# Replacing residues in a minibinder against a bacterial polyketide cyclase family protein

The target is a bacterial protein of the polyketide cyclase / dehydrase and lipid transport family, possibly one domain of a longer chain.

Target sequence: MYTLHVTKMIAAPIDEVFDAYTDHERLSEVFGVRSCRVTRPGDTERNGLGAVRELDCGPIRLCEEITGFERPHRMQYRIRDSRPRADHRYGQVDFIETAQGTQVTWTTIFGIQAPLIGKVLDPAFGIGFGVAFRLVLRNVERRVLTARNVDASRGGAHLASHRPAQRRP

The site combines the target's N-terminal strand (M1 to T7), the nearby R89, and a loop and helix running from K119 to R134. It offers both backbone hydrogen bonds and nonpolar surface.

The 78-residue starting binder, which is the first working design: MDFPEKYKKYIELKPFDKNDNELGTFIVYQNPDDPNQFYAKYEFKDKKKRDKYGKEFKASSYAEVFKLADKFGKILNQ

Co-folded model of the target and the binder:
Amino acid sequence: MYTLHVTKMIAAPIDEVFDAYTDHERLSEVFGVRSCRVTRPGDTERNGLGAVRELDCGPIRLCEEITGFERPHRMQYRIRDSRPRADHRYGQVDFIETAQGTQVTWTTIFGIQAPLIGKVLDPAFGIGFGVAFRLVLRNVERRVLTARNVDASRGGAHLASHRPAQRRP
Amino acid sequence: MDFPEKYKKYIELKPFDKNDNELGTFIVYQNPDDPNQFYAKYEFKDKKKRDKYGKEFKASSYAEVFKLADKFGKILNQ
């Protein structure tokens, strides 16, 4: 079993980062994700509490339920079914507003069951999932920063040189 | 510590046994200016392992990080 932590600072407002992260079907854009579908919408909003998302990552398939949704600060989820079978306790993503933008902290507790191998403590699998989480957060960062650059170009392109196109404290 | 202060925590992995006892921590830091440059830290819960094995390592590729993770696992399984 592993506790995995991944932390990334994204230079964008918390509501934009939270919205980009919780747009579940955009996970299909991440390297290694063949598809992600919301197969059951959330109770009050499609991507919110009670939503179910199904990810196809080729050899890895996940069915995840959103079990906590506290906009814009926290999302929680749990693996309901997976291939290969996983021992998953929970996943949690925390969003904290800072002077530099949004600090995103992704925490999960999981394990891979391999009874014939007899070794469930393989840190290489944990590092592999950590890298996958960072690829997801890089995609979120790119989407948010690209949207801000497009807005800055359209809103500020005619007004001038005194506004940096990308930097926000 | 020999880390340049600009390195940022990248991945933190905490294995635990079937009885929920923490076994240690493997921490990876990345150079934000060069994404193929890393430092890794071993933190063993077992005092004998803390005293015997090195605590900090440089890595210049993802492949080297995975090798350090494999070594960490081998030490944990001793």

All structures here are computed, and so is every verdict on whether a replacement strengthens, weakens or maintains binding.

## Step 1: K9E+Y10F+F16L+F66P

Problem: On the binder's first strand, K9 grazes target T7 and R134, Y10 contacts R134, and F16 lies against target M1, Y2, R89 and I109. F66, in the binder's second helix, covers target A124, I127 and G128. What does K9E+Y10F+F16L+F66P do?

Solution: Predicted affinity is lower, and the set is dropped. F10 keeps its contacts, E9 only brushes target T7, L16 retains just M1, and P66 makes no lasting contact. Proline in a helix is a plausible culprit, but the four effects cannot be separated.

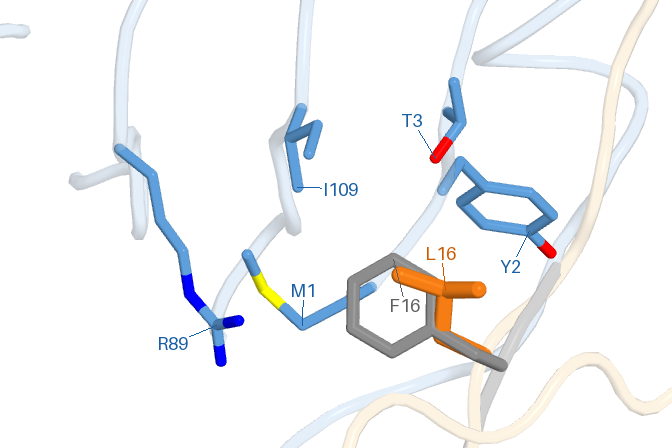
F16L near target M1, Y2, R89 and I109, with the old side chain gray, the new one orange and target residues blue. Each close-up shows one of several predicted models, with close polar atoms joined by dashes; the discussion ignores those that don't recur across predictions.

## Step 2: F66I

Problem: The ring of binder F66 rests on target A124, I127 and G128. How does the smaller, branched side chain of F66I fare?

Solution: It underperforms in silico, so F66 stays. Isoleucine reaches target A124 and I127 but misses G128. Glycine leaves a shallow spot on a helix, which a flat ring probably covers better.

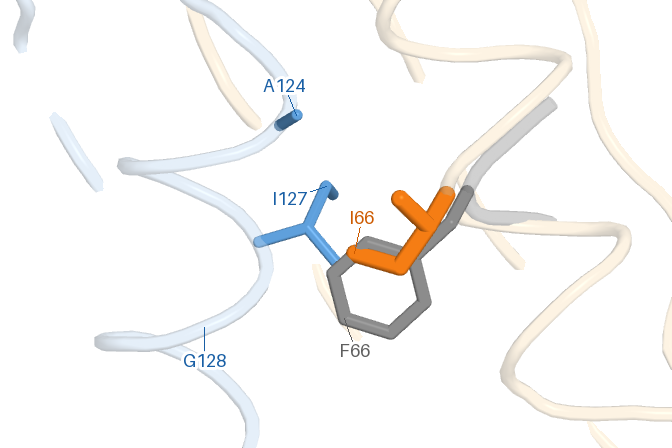
F66I beside target A124, I127 and G128.

## Step 3: G73P

Problem: G73, further along the binder's second helix, only skims target P123. What follows from G73P?

Solution: The replacement is predicted to be very harmful and is discarded. P73 meets target P123 and binder A69 gains I127, but binder F72 loses P123 and F66 loses G128. Proline lacks the amide hydrogen that helices use, so it may distort this one and displace both rings.

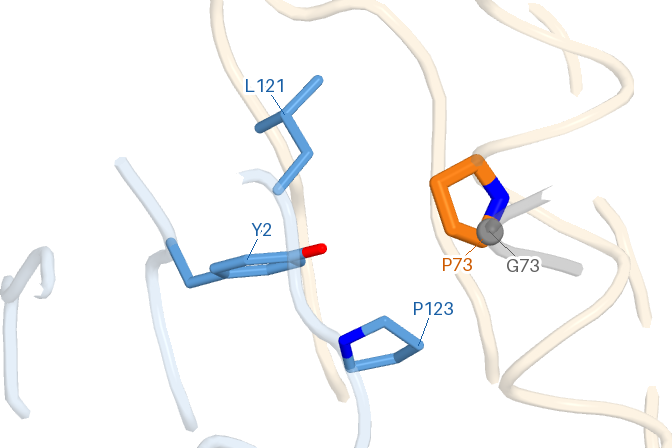
G73P with target Y2, L121 and P123.

## Step 4: N77H

Problem: Near the binder's C-terminus, N77 has a glancing contact with target L121. Does N77H matter?

Solution: It is predicted to be harmless but no real gain, and the working design keeps N77. H77 grazes target Y2, while binder K14 picks up target H5. The position seems too peripheral to count for much.

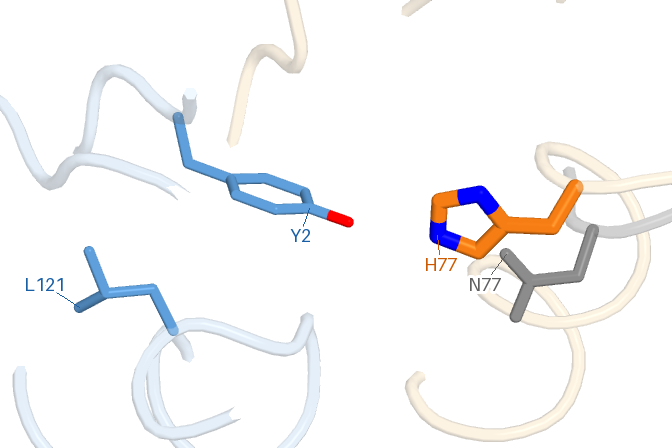
N77H near target Y2 and L121.

## Step 5: L13S

Problem: Binder L13, on the first strand, sits among target Y2, L4, P123 and G126. What is the effect of L13S?

Solution: Predicted affinity falls, and leucine is retained. Serine makes only faint contact with target Y2, T3 and L4, although binder A69 gains I127. A small polar group probably leaves the space between the target's strand and helix underfilled.

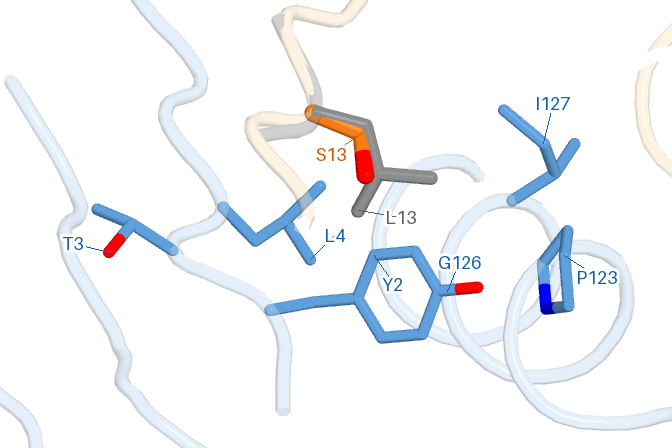
L13S among target Y2, L4, P123 and G126.

## Step 6: I11E

Problem: Binder I11 leans from the first strand onto target G130 and V131. What happens when I11E puts a charge there?

Solution: The variant underperforms badly in silico and is set aside. The binder docks differently, with E11 forming salt bridges to target K8 and R134. The nonpolar patch likely cannot accommodate a carboxylate, and the new charge pairs do not appear to compensate.

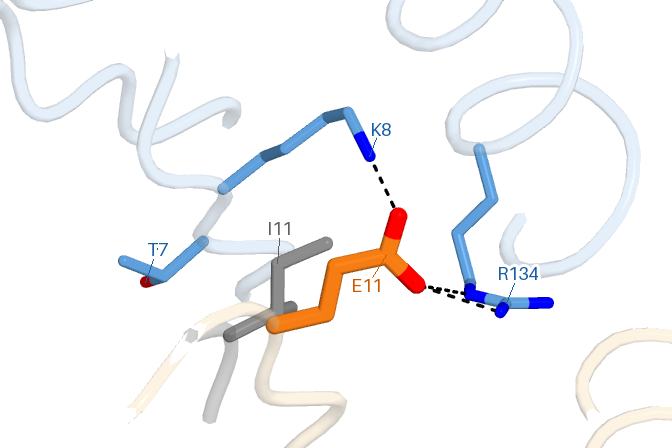
I11E with target T7, K8 and R134, the earlier binder overlaid on the variant's pose.

## Step 7: F66Y

Problem: F66Y adds a hydroxyl to the binder ring that covers target A124, I127 and G128. How does it compare?

Solution: Predicted affinity is much lower, so phenylalanine remains. Tyrosine touches the same three residues, and the contacts therefore do not explain the result. One possibility is that the hydroxyl is buried without a hydrogen-bond partner.

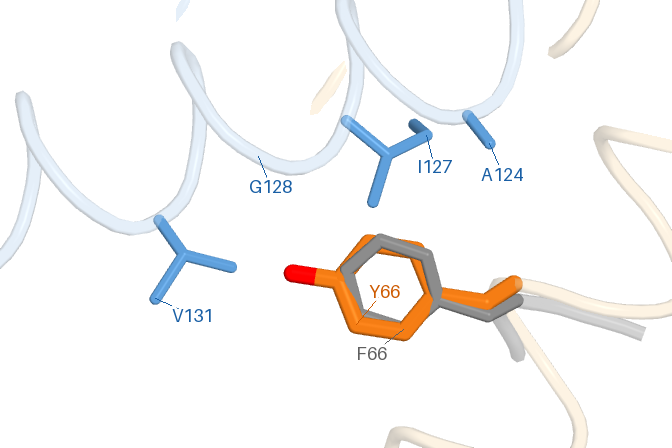
F66Y against target A124, I127, G128 and V131.

## Step 8: K9R+L13N+P15A+Y62L

Problem: In the binder, K9 brushes target T7 and R134, L13 spans the target's strand and helix, P15 touches target Y2, and Y62 touches target V131. What comes of K9R+L13N+P15A+Y62L?

Solution: Together they are predicted to be very harmful, and none is kept. N13 touches target Y2 and hydrogen-bonds to the P123 backbone. A15 and L62 keep their partners, R9 has none, and binder F16 loses its packing against target M1, Y2 and R89. Lost nonpolar bulk at position 13 would fit step 5, though it is not isolated here.

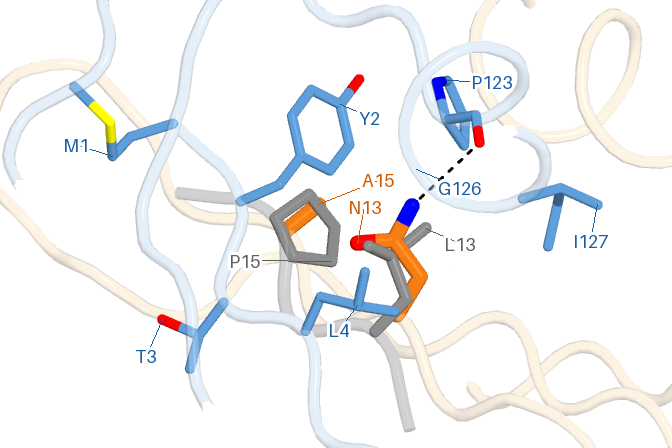
L13N+P15A near target Y2, L4, P123 and G126.

## Step 9: I11N+E12R+L13F+F26V

Problem: Binder I11 and L13 contact the target helix, E12 pairs its backbone with target H5, and F26, on the second strand, meets target I127. How does I11N+E12R+L13F+F26V perform?

Solution: It falls far below the working design in silico and is abandoned. The binder cannot be placed reliably, so its new contacts are unknown. Altering polarity, charge and size at three consecutive positions may disrupt the strand pairing.

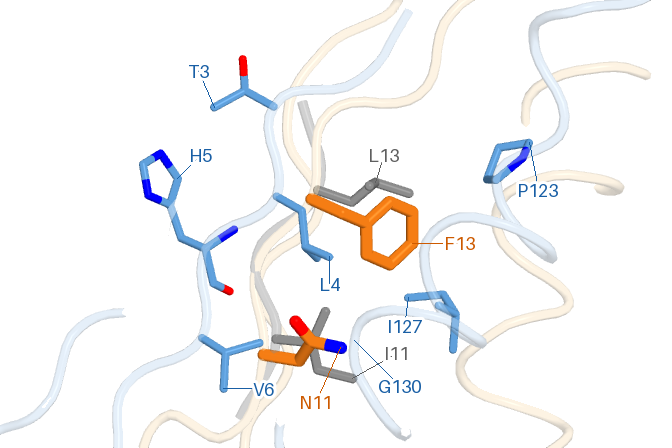
I11N+L13F overlaid on the working design's pose, with target L4, H5, P123, I127 and G130.

## Step 10: I11M+L13F+F16L+F66I

Problem: Binder I11, L13 and F66 all lie against the target helix, and F16 sits by target M1, Y2, R89 and I109. What results from I11M+L13F+F16L+F66I, which keeps all four nonpolar?

Solution: Predicted affinity drops sharply, and the working design is unchanged. No trustworthy arrangement of the complex emerges. F66I already underperforms alone, and the set suggests that shape matters as well as hydrophobicity.

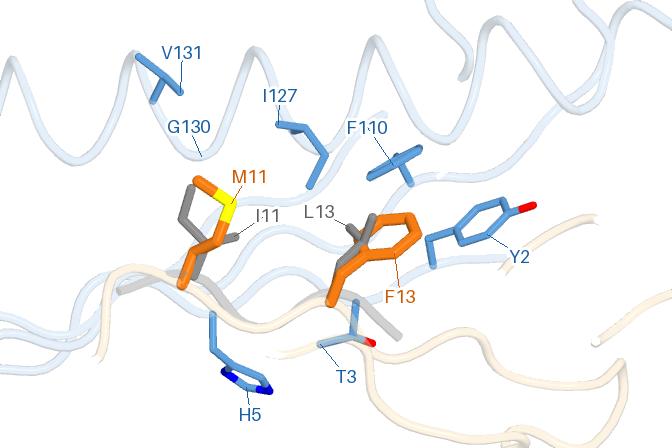
L13F+I11M with target Y2, H5, I127, G130 and V131.

## Step 11: E12L

Problem: Binder E12 lies alongside target H5 and shares a backbone hydrogen bond with it. What does E12L change?

Solution: It is predicted to be highly harmful, so E12 stays. The binder's placement becomes uncertain, leaving no contacts to interpret. Since leucine could make the same backbone bond, the side chain probably matters: glutamate may suit the neighboring histidine or help set which face of the strand turns toward water.

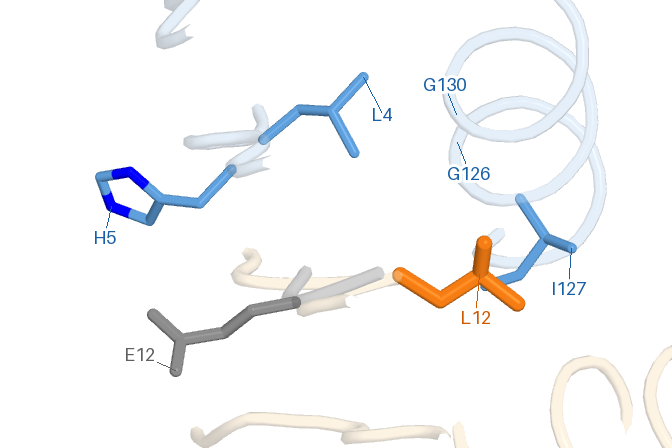
E12L overlaid on the working design's pose, with target L4, H5, G126, I127 and G130.

## Step 12: P15M+N19D+Y42F+D70E

Problem: Binder P15 touches target Y2, whereas N19 in a loop, Y42 in the third strand and D70 in the second helix have no consistent target partner. Where does P15M+N19D+Y42F+D70E lead?

Solution: The variant outperforms in silico and becomes the working design. M15 reaches target Y2, L121 and P123, binder I11 gains R134, and F66 gains V131. Meanwhile, binder F16 loses Y2, R89 and I109, and E70 approaches the like-charged target D122. Methionine bridging the target's strand and loop is a likely contributor, but no replacement is tested alone.

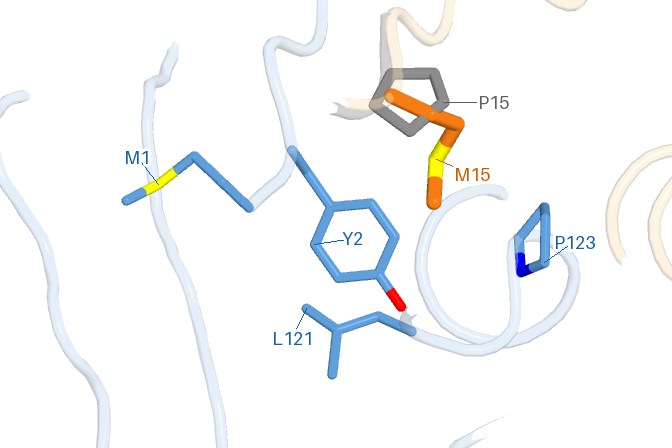
P15M with target M1, Y2, L121 and P123.

## Step 13: I11V

Problem: Binder I11 now contacts target G130, V131 and R134. What does removing one carbon with I11V do?

Solution: Predicted affinity is lower, and isoleucine is kept. Valine holds target G130 and R134 but loses V131. Taken with step 6, this suggests the position needs both nonpolar character and sufficient reach.

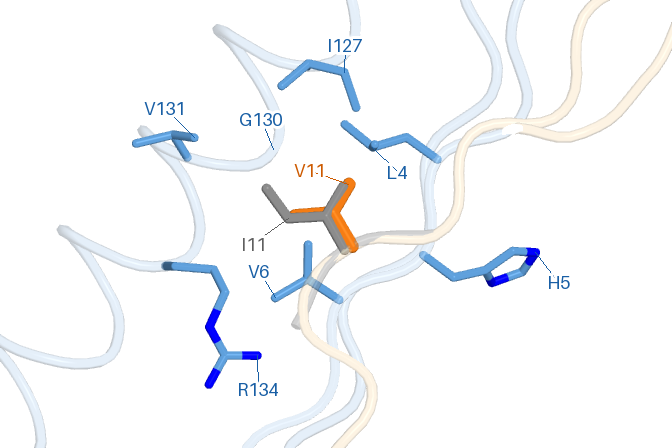
I11V near target G130, V131 and R134.

## Step 14: M15A+N31D+E56D+A59K

Problem: Binder M15 nestles against target Y2, L121 and P123, while N31 in a loop and E56 and A59 in the fourth strand make no regular target contact. How does M15A+N31D+E56D+A59K fare?

Solution: It underperforms by a wide margin in silico and is not carried forward. A15 keeps only target Y2. Binder I11, L13 and F16 lose packing with target R134, I127 and M1 respectively, although L13 gains F110 and E70 gains L121. Losing methionine is the simplest explanation, but the other three replacements could affect the binder's fold.

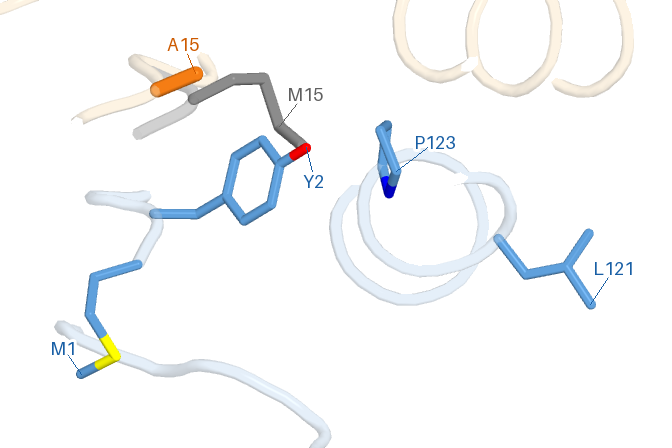
M15A with target M1, Y2, L121 and P123.

## Step 15: F16I

Problem: Binder F16 now contacts only target M1, through packing and a backbone hydrogen bond. What is the effect of F16I?

Solution: Predicted affinity is higher, and I16 joins the working design. The backbone bond persists, but packing against target M1 disappears and binder F66 loses V131, so the contacts do not account for the gain. Isoleucine favors strand conformations and may steady this end of the pairing.

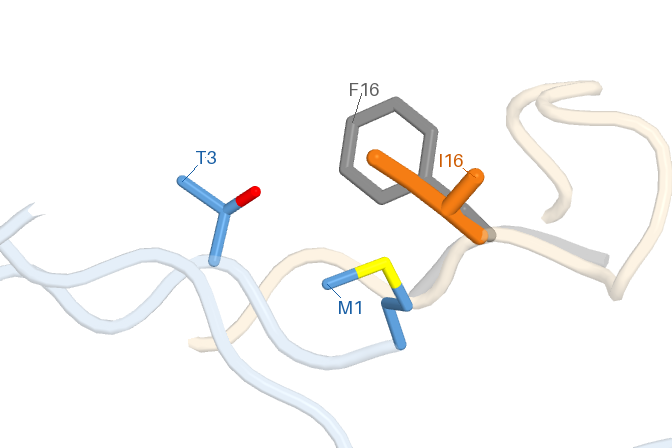
F16I beside target M1 and T3.

## Step 16: F26V

Problem: F26 extends from the binder's second strand to target I127. What happens with F26V?

Solution: The replacement is predicted to be strongly harmful, and F26 remains. Valine still touches target I127, binder I16 picks up packing with M1, and E70 is no longer near D122. None of this explains the loss, but the ring may fill space that supports the binder's interface.

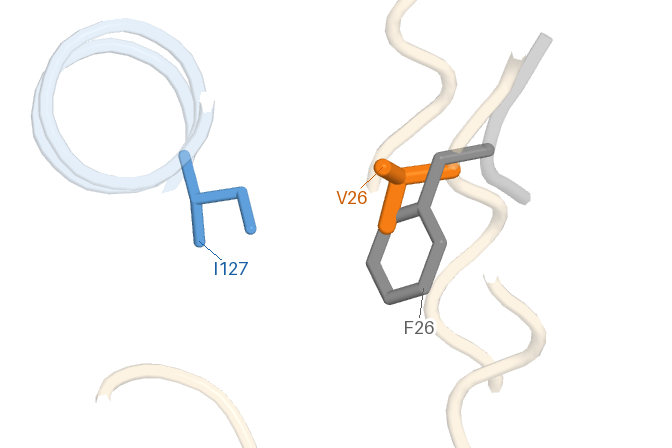
F26V next to target I127.

## What does this target want from a binder?

The best design carries P15M+F16I+N19D+Y42F+D70E, from steps 12 and 15. Its predicted affinity is far higher than that of the start, and its interface is modelled with confidence.

Final sequence: MDFPEKYKKYIELKMIDKDDNELGTFIVYQNPDDPNQFYAKFEFKDKKKRDKYGKEFKASSYAEVFKLAEKFGKILNQ

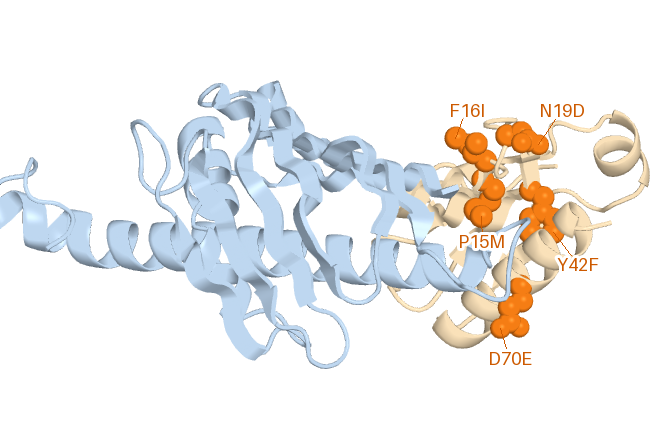
The final complex, with the target pale blue, the binder pale orange and side chains that differ from the start as orange spheres.

The predictions favor a binder strand whose positions 12, 14 and 16 pair with the backbone of target H5, T3 and M1. Glutamate is preferred to leucine at 12, and isoleucine to phenylalanine at 16. The alternating positions appear to need sizeable nonpolar side chains: I11 against target G130 and V131, L13 between the target's strand and helix, and probably M15 against target Y2, L121 and P123.

Over the target helix, around I127, phenylalanine is favored at binder positions 26 and 66. Binder Y62, A69 and F72 extend this modelled surface, while Y10 meets target R134 and D20 forms a salt bridge with target R89, though none of these is tested alone.

The predictions argue against a negative charge at binder position 11, smaller side chains at 11, 13, 26 or 66, tyrosine at 66, and proline within the second helix.